Side-chain changes in a minibinder against a ribonuclease P protein

Target, the protein component of Chloracidobacterium ribonuclease P: MTDVERPVAPVSCRFTKQARLRTPREFQRVYRQGRQLHSSLFTIFVAPNRLGRTRLGITASRKVSKSAVVRNRCRRRLREVFRRQQATLPVGWDIVVNVKFQLTTASYALIEQEFTRLMEKLSKLAAGSPAEPTGEVSD

Starting minibinder, 90 residues: KKLKPFAVESYDEENGEYVLRLFVYDEDDDDDFIDFDRISVRFKPDSDGGLTAIIDSDIEKFDKKIVKTFLRKAKKYEKKVKKKLKKLKQ

The site on the target combined a nonpolar patch with many basic side chains. The binder's Phe6, Val8, Phe23, Tyr25, Ile34 and Phe36 covered the patch around target Pro24, Phe27 and Tyr31. An acidic binder loop formed salt bridges with target Arg62 and Arg75, while binder residues 12 to 14 lay by target Arg35 and His38.

All structures and binding effects described here were predicted by computation, not measured. Each variant was made from the baseline, the best design up to that point, and compared with it. Only changes that improved on the baseline were carried forward.

1. Changing aspartate 12 to isoleucine, in the binder's first strand, reduced predicted binding. The aspartate had formed a hydrogen bond with target His38, which a hydrocarbon side chain cannot do. That loss may have mattered, but the variant could not be placed reliably on the target, so its contacts remained unknown.

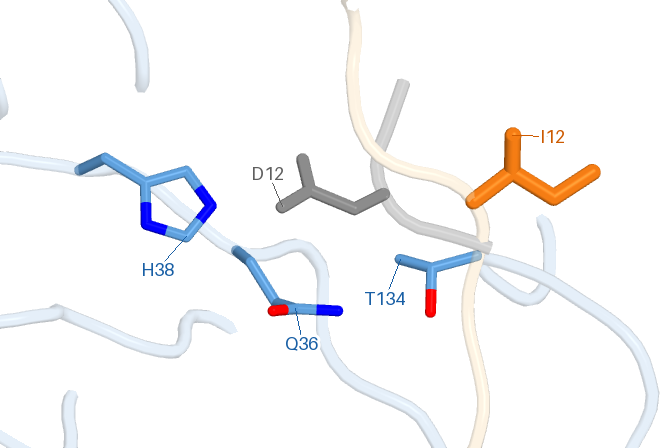
Aspartate 12 (old side chain, gray) to isoleucine (new, orange), overlaid on the baseline pose, with target Gln36, His38 and Thr134 in blue. Throughout, dashed lines are the polar contacts of just the one model drawn; the text counts only contacts that most of the models share.

2. Aspartate 37 to proline, in the third strand, was predicted to be neutral. The aspartate had hydrogen-bonded to target Ser61 and rested against Lys63, whereas proline simply lay against Ser61. The binder shifted, and new contacts, including a hydrogen bond from its Glu13 to target His38, may have offset those it lost.

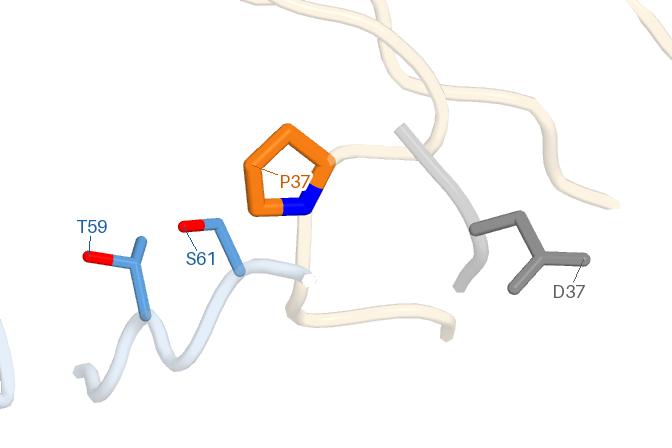
Aspartate 37 to proline near target Thr59 and Ser61, with the baseline overlaid on the variant's pose.

3. Predicted binding was unchanged by leucine 3 to phenylalanine, in the first strand. Both side chains sat against target Pro24, suggesting that either nonpolar group could serve there. An added hydrogen bond from the backbone of binder Asp56 to target Lys63 brought no evident advantage.

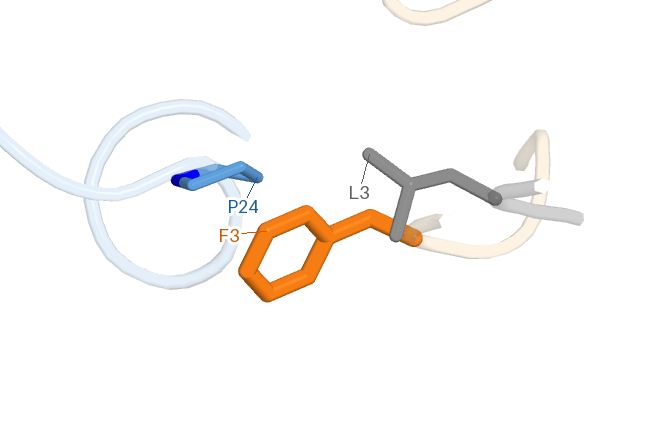
Leucine 3 to phenylalanine, beside target Pro24.

4. Glutamate 9 to lysine, also in the first strand, left predicted affinity about the same. Neither residue kept a stable contact with the target, which probably explains why reversing the charge was tolerated. Elsewhere, binder Asp35 picked up a contact with target Thr59.

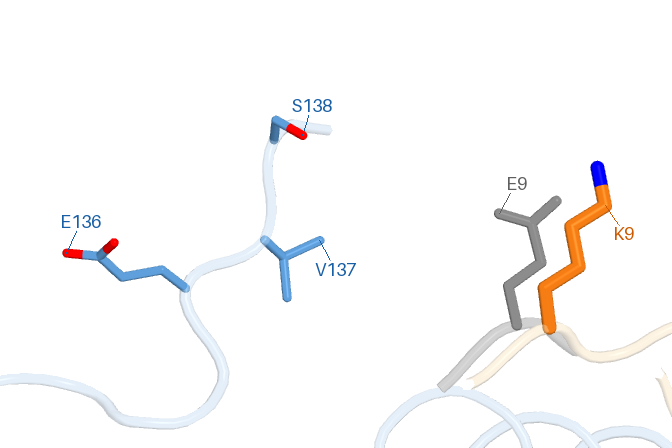
Glutamate 9 to lysine, with target Glu136, Val137 and Ser138.

5. With arginine 38 changed to glutamate, in the third strand, predicted affinity increased. The arginine had only grazed target Asn98. Glutamate hydrogen-bonded to that residue and lay against target Lys63, forming a salt bridge. As the binder shifted, its Ser40 also bonded to Lys63, although its Asp28 lost a salt bridge to target Arg62. Offering the lysine an opposite charge probably outweighed that loss, and this variant became the baseline.

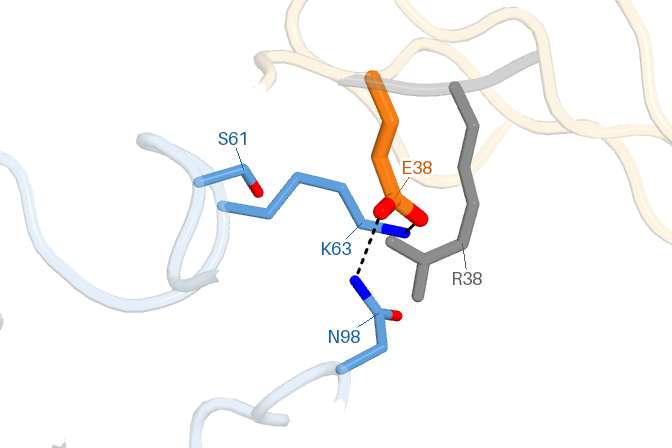
Arginine 38 to glutamate, with target Ser61, Lys63 and Asn98.

6. The loop variant glutamate 14 to glutamine underperformed in silico. Glutamine touched target His38 as glutamate had, but the binder moved, separating its Phe33 from target Arg75 and its Ile34 from target Thr23 and Pro24. Because glutamine keeps nearly the same shape without the charge, the carboxylate may have helped to orient the binder.

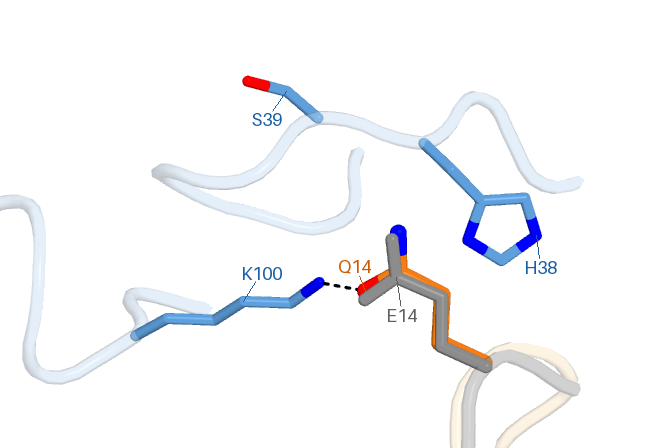
Glutamate 14 to glutamine near target His38, Ser39 and Lys100, with the baseline overlaid on the variant's pose.

7. Phenylalanine 33 to lysine, in the acidic loop, was predicted to be deleterious. The ring had rested against target Asn72 and Arg75, and lysine kept only the Arg75 contact. Binder Ser40 and Asp56 also lost their bonds to target Lys63. An aromatic ring can lie favorably against arginine, whereas the new positive charge was probably repelled.

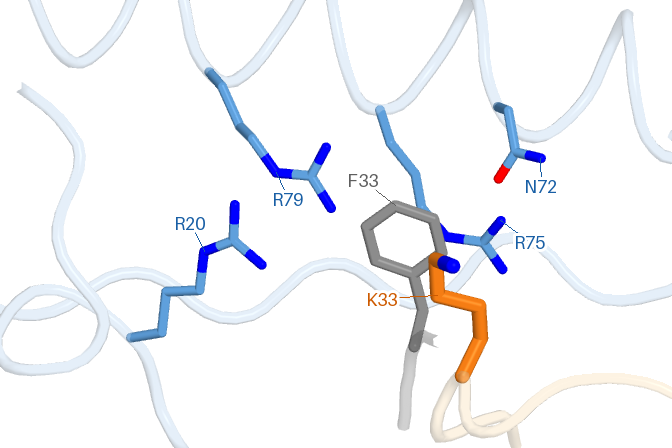
Phenylalanine 33 to lysine, with target Arg20, Asn72, Arg75 and Arg79.

8. Predicted binding was stronger after changing lysine 61 to leucine, in a later loop. The lysine had held its positive charge close to target Lys66. Leucine instead settled against target Arg62, and its backbone formed a hydrogen bond with that residue. The gain plausibly came from relieving repulsion while giving the long arginine side chain a nonpolar neighbor. Leu61 joined Glu38 in the baseline.

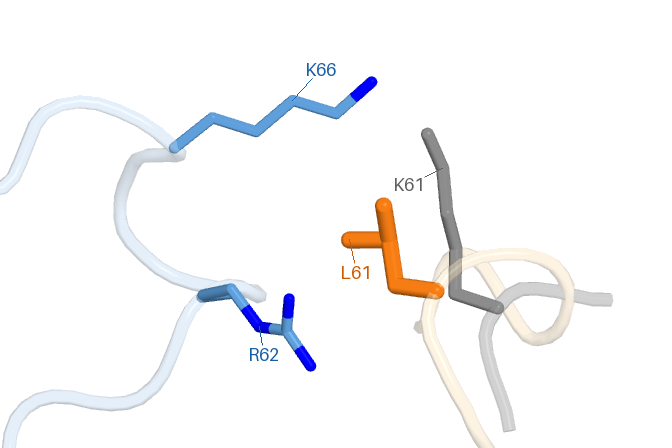
Lysine 61 to leucine, with target Arg62 and Lys66.

9. Glutamate 9 to leucine, in the first strand, decreased predicted affinity. Where glutamate had no lasting contact, leucine made a backbone-to-backbone hydrogen bond with target Glu136, but binder Ile34 lost touch with target Pro24. Since lysine had been tolerated here, removal of the negative charge was an unlikely cause, and the local contacts offered no clear explanation.

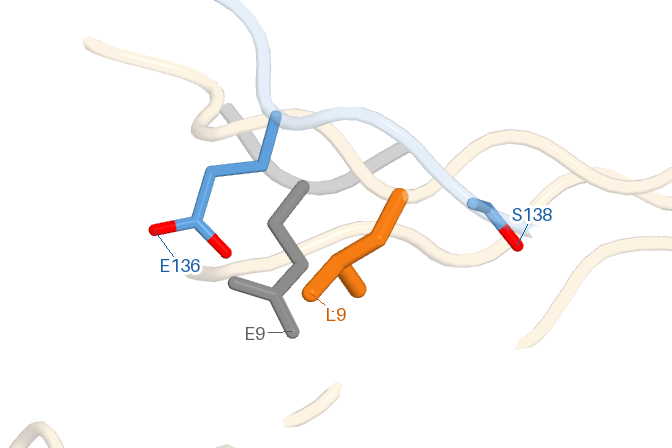
Glutamate 9 to leucine, with target Glu136 and Ser138.

10. The loop change aspartate 56 to asparagine weakened predicted binding. Aspartate had formed a salt bridge with target Lys63, which asparagine scarcely contacted. The two side chains are almost the same size, so the comparison pointed to the negative charge as the useful feature.

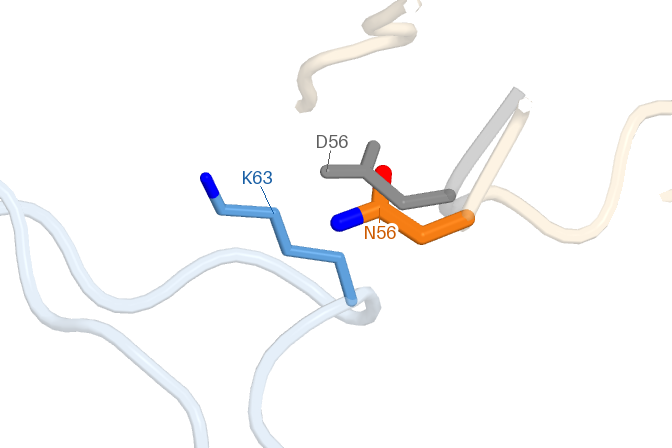
Aspartate 56 to asparagine, beside target Lys63.

11. Phenylalanine 6 to histidine, in the first strand, greatly reduced predicted binding. Phenylalanine had lain against target Gln28 and Tyr31, while histidine met Pro24 in a shifted pose. Binder Ile34 came away from target Thr23 and Pro24, and binder Ser40 lost its bond to target Lys63. The smaller, more polar ring apparently could not seat the binder on this patch in the same way.

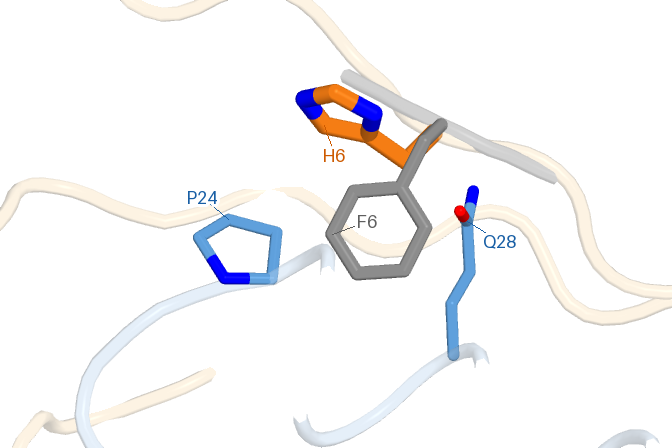
Phenylalanine 6 to histidine near target Pro24 and Gln28, with the baseline overlaid on the variant's pose.

12. At the same position, phenylalanine 6 to isoleucine was predicted to be strongly deleterious. Isoleucine contacted target Pro24 and Gln28 but not Tyr31, and binder Phe36 parted from target Thr59. Together with the histidine variant, this suggested that neither a ring nor hydrophobicity alone was enough, and that the site favored a large, nonpolar aromatic group.

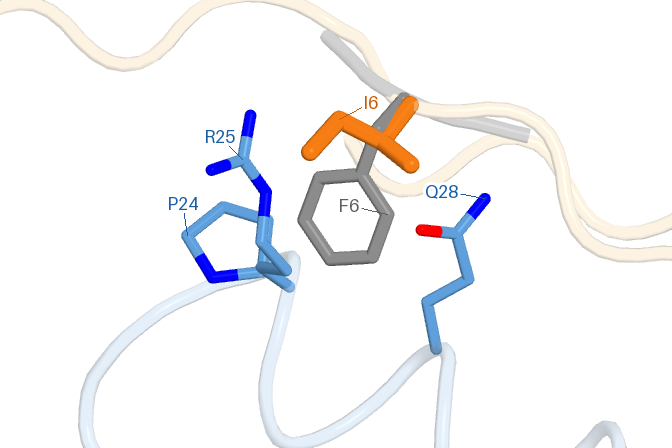
Phenylalanine 6 to isoleucine near target Pro24, Arg25 and Gln28, with the baseline overlaid on the variant's pose.

13. Serine 10 to asparagine, further along the first strand, outperformed the baseline in silico. Serine had only brushed target Gln36, whereas asparagine hydrogen-bonded to the backbone of target Tyr31. The longer amide side chain probably reached a partner that the short hydroxyl could not. Asn10 was carried forward.

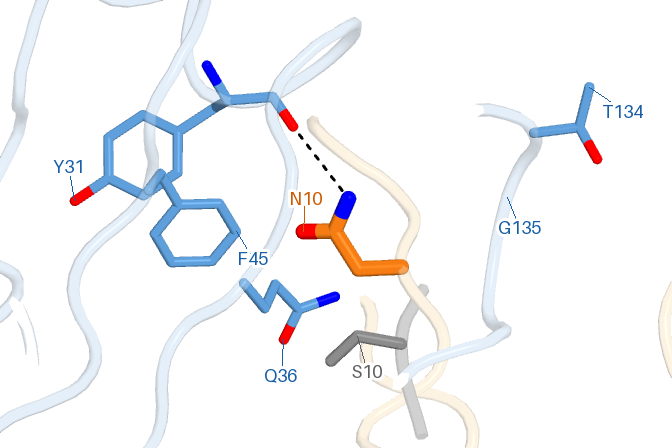
Serine 10 to asparagine, with target residues including Tyr31, Gln36 and Phe45.

14. Predicted affinity decreased sharply with the loop change glutamate 14 to isoleucine. Contact with target His38 persisted, and binder Glu38 gained packing against target Lys63. However, hydrogen bonds were lost from binder Asn10 to the target Tyr31 backbone and from the binder Tyr11 backbone to target Gln36. As with glutamine, merely touching His38 seemed insufficient, and the carboxylate may have steadied contacts elsewhere.

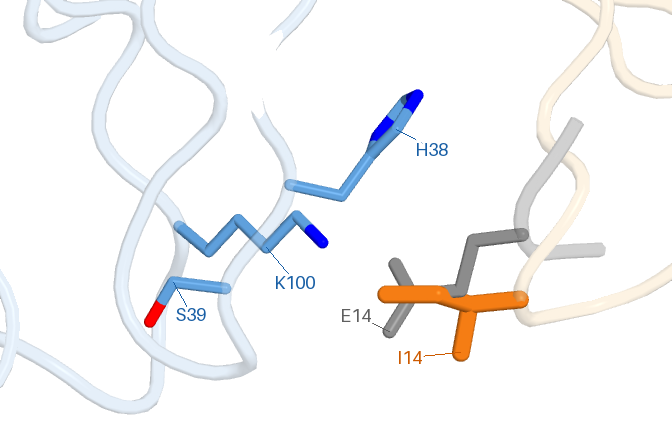
Glutamate 14 to isoleucine, with target His38, Ser39 and Lys100.

15. Proline 5 to tyrosine, in the first strand, improved predicted binding. Neither residue made a persistent contact with the target, so the effect was probably indirect. Neighboring Phe6 now reached target Phe27 and binder Ser57 met target Lys63, while binder Ile34 left target Arg22. Proline restricts the backbone and lacks an amide hydrogen, so replacing it may have let the strand present Phe6 better. Tyr5 entered the baseline.

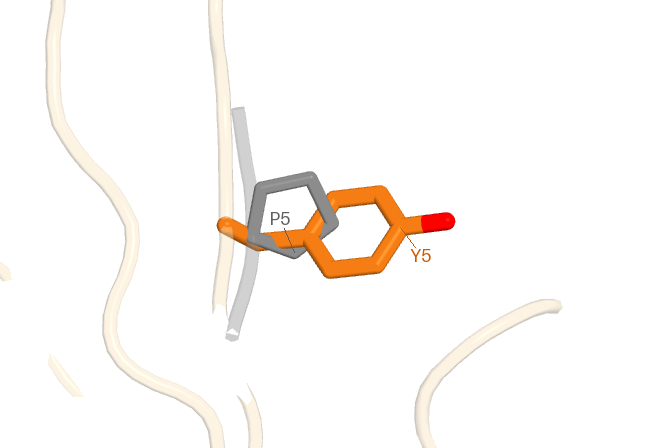
Proline 5 to tyrosine, with no target residue near enough to be drawn.

16. Changing glutamate 38 to aspartate, in the third strand, gave weaker predicted binding. The salt bridge to target Lys63 survived, but the packing against it and the hydrogen bond to target Asn98 did not. Binder Phe6 and Ser57 also lost their newly gained contacts. Aspartate is one methylene shorter, so reach appeared to matter as well as charge.

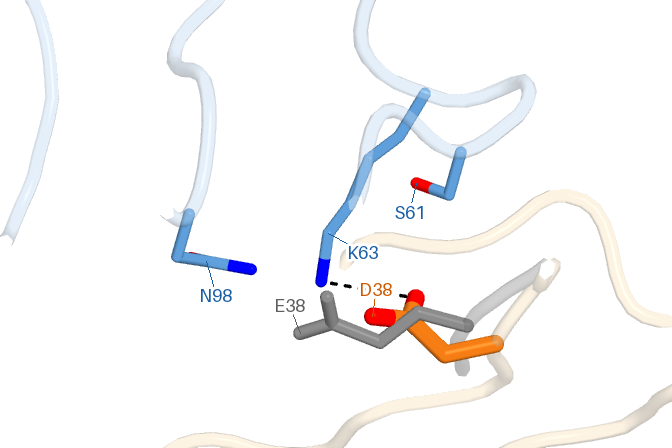
Glutamate 38 to aspartate, with target Ser61, Lys63 and Asn98.

17. In the acidic loop, phenylalanine 33 to glutamate was predicted to be neutral. The ring's contacts with target Arg75 and Arg79 gave way to salt bridges with target Arg20 and Arg79, and binder Val8 lost contact with target Arg32. These arginines seemed to accept an acid about as well as an aromatic ring, in contrast to lysine. The baseline kept Phe33.

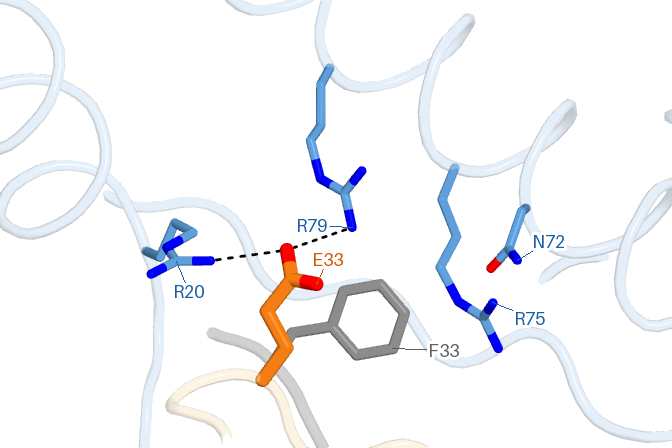
Phenylalanine 33 to glutamate, with target Arg20, Asn72, Arg75 and Arg79.

18. Glutamate 38 to histidine, in the third strand, underperformed in silico by a wide margin. Histidine made only glancing contact with target Lys63 and Asn98, giving up both the salt bridge and the hydrogen bond. Binder Phe6 lost target Pro24 and Phe27, and new hydrogen bonds from binder Asn10 and Asp12 did not compensate. Lacking any negative charge, histidine probably forfeited what aspartate had still preserved.

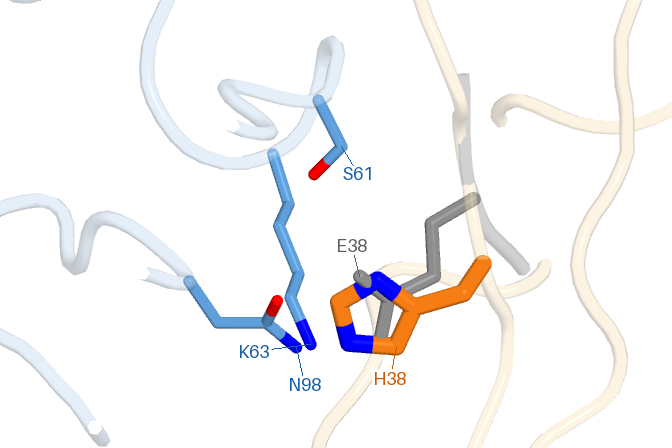
Glutamate 38 to histidine, with target Ser61, Lys63 and Asn98.

19. Glutamate 13 to aspartate, in the loop after the first strand, left predicted binding essentially unchanged. Glutamate had no consistent partner in the baseline, while aspartate hydrogen-bonded to target His38. Such a bond may gain little over the bonds to water that it replaces, and the change was not kept.

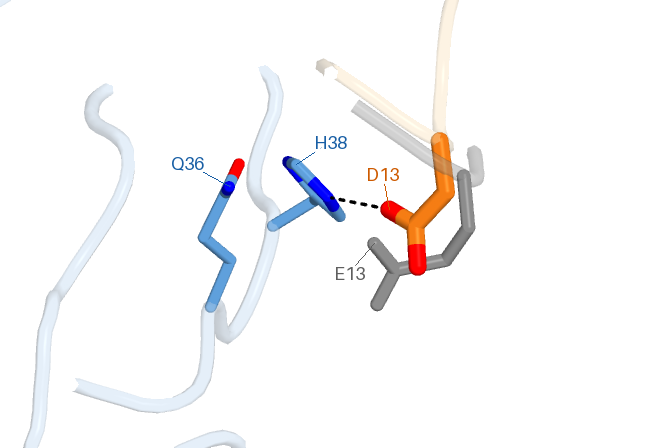
Glutamate 13 to aspartate, with target Gln36 and His38.

The best design combined proline 5 to tyrosine, serine 10 to asparagine, arginine 38 to glutamate and lysine 61 to leucine. Its predicted binding was far stronger than that of the starting design, and its interface was modelled with confidence.

Final sequence: KKLKYFAVENYDEENGEYVLRLFVYDEDDDDDFIDFDEISVRFKPDSDGGLTAIIDSDIELFDKKIVKTFLRKAKKYEKKVKKKLKKLKQ

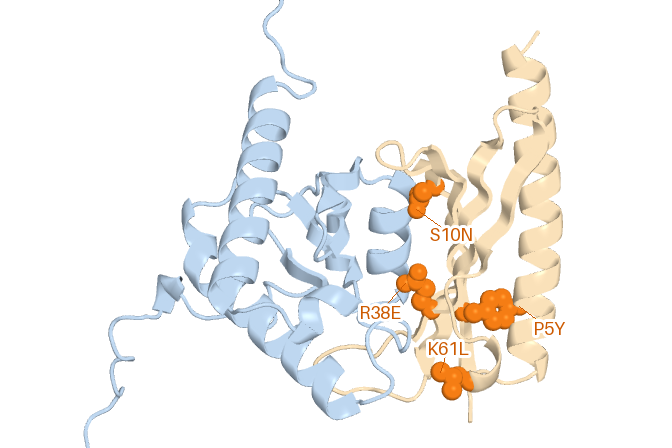
The whole final complex, with the target in pale blue, the binder in pale orange and the changed side chains as orange spheres.

Against this target, the predictions favored nonpolar cover for the patch around Pro24, Phe27 and Tyr31, supplied by binder Phe6, Val8, Phe23, Tyr25, Ile34 and Phe36. Of these, only Phe6 was varied, and it appeared to need its large, nonpolar ring. On the same strand, tyrosine was preferred to proline at position 5, and position 10 benefited from an amide able to reach the target backbone.

Around the target's basic residues, the predictions favored well-placed acids: glutamate at binder position 38, long enough to engage both target Lys63 and Asn98, and aspartate at position 56. Binder position 61 fared better with nonpolar leucine than with lysine, position 33 accepted phenylalanine or glutamate, and position 14 preferred glutamate beside target His38. The predictions argued against positive charges at binder positions 33, 38 and 61, against neutralizing the acids at 14, 38 and 56, and against smaller side chains in place of Phe6 or Glu38.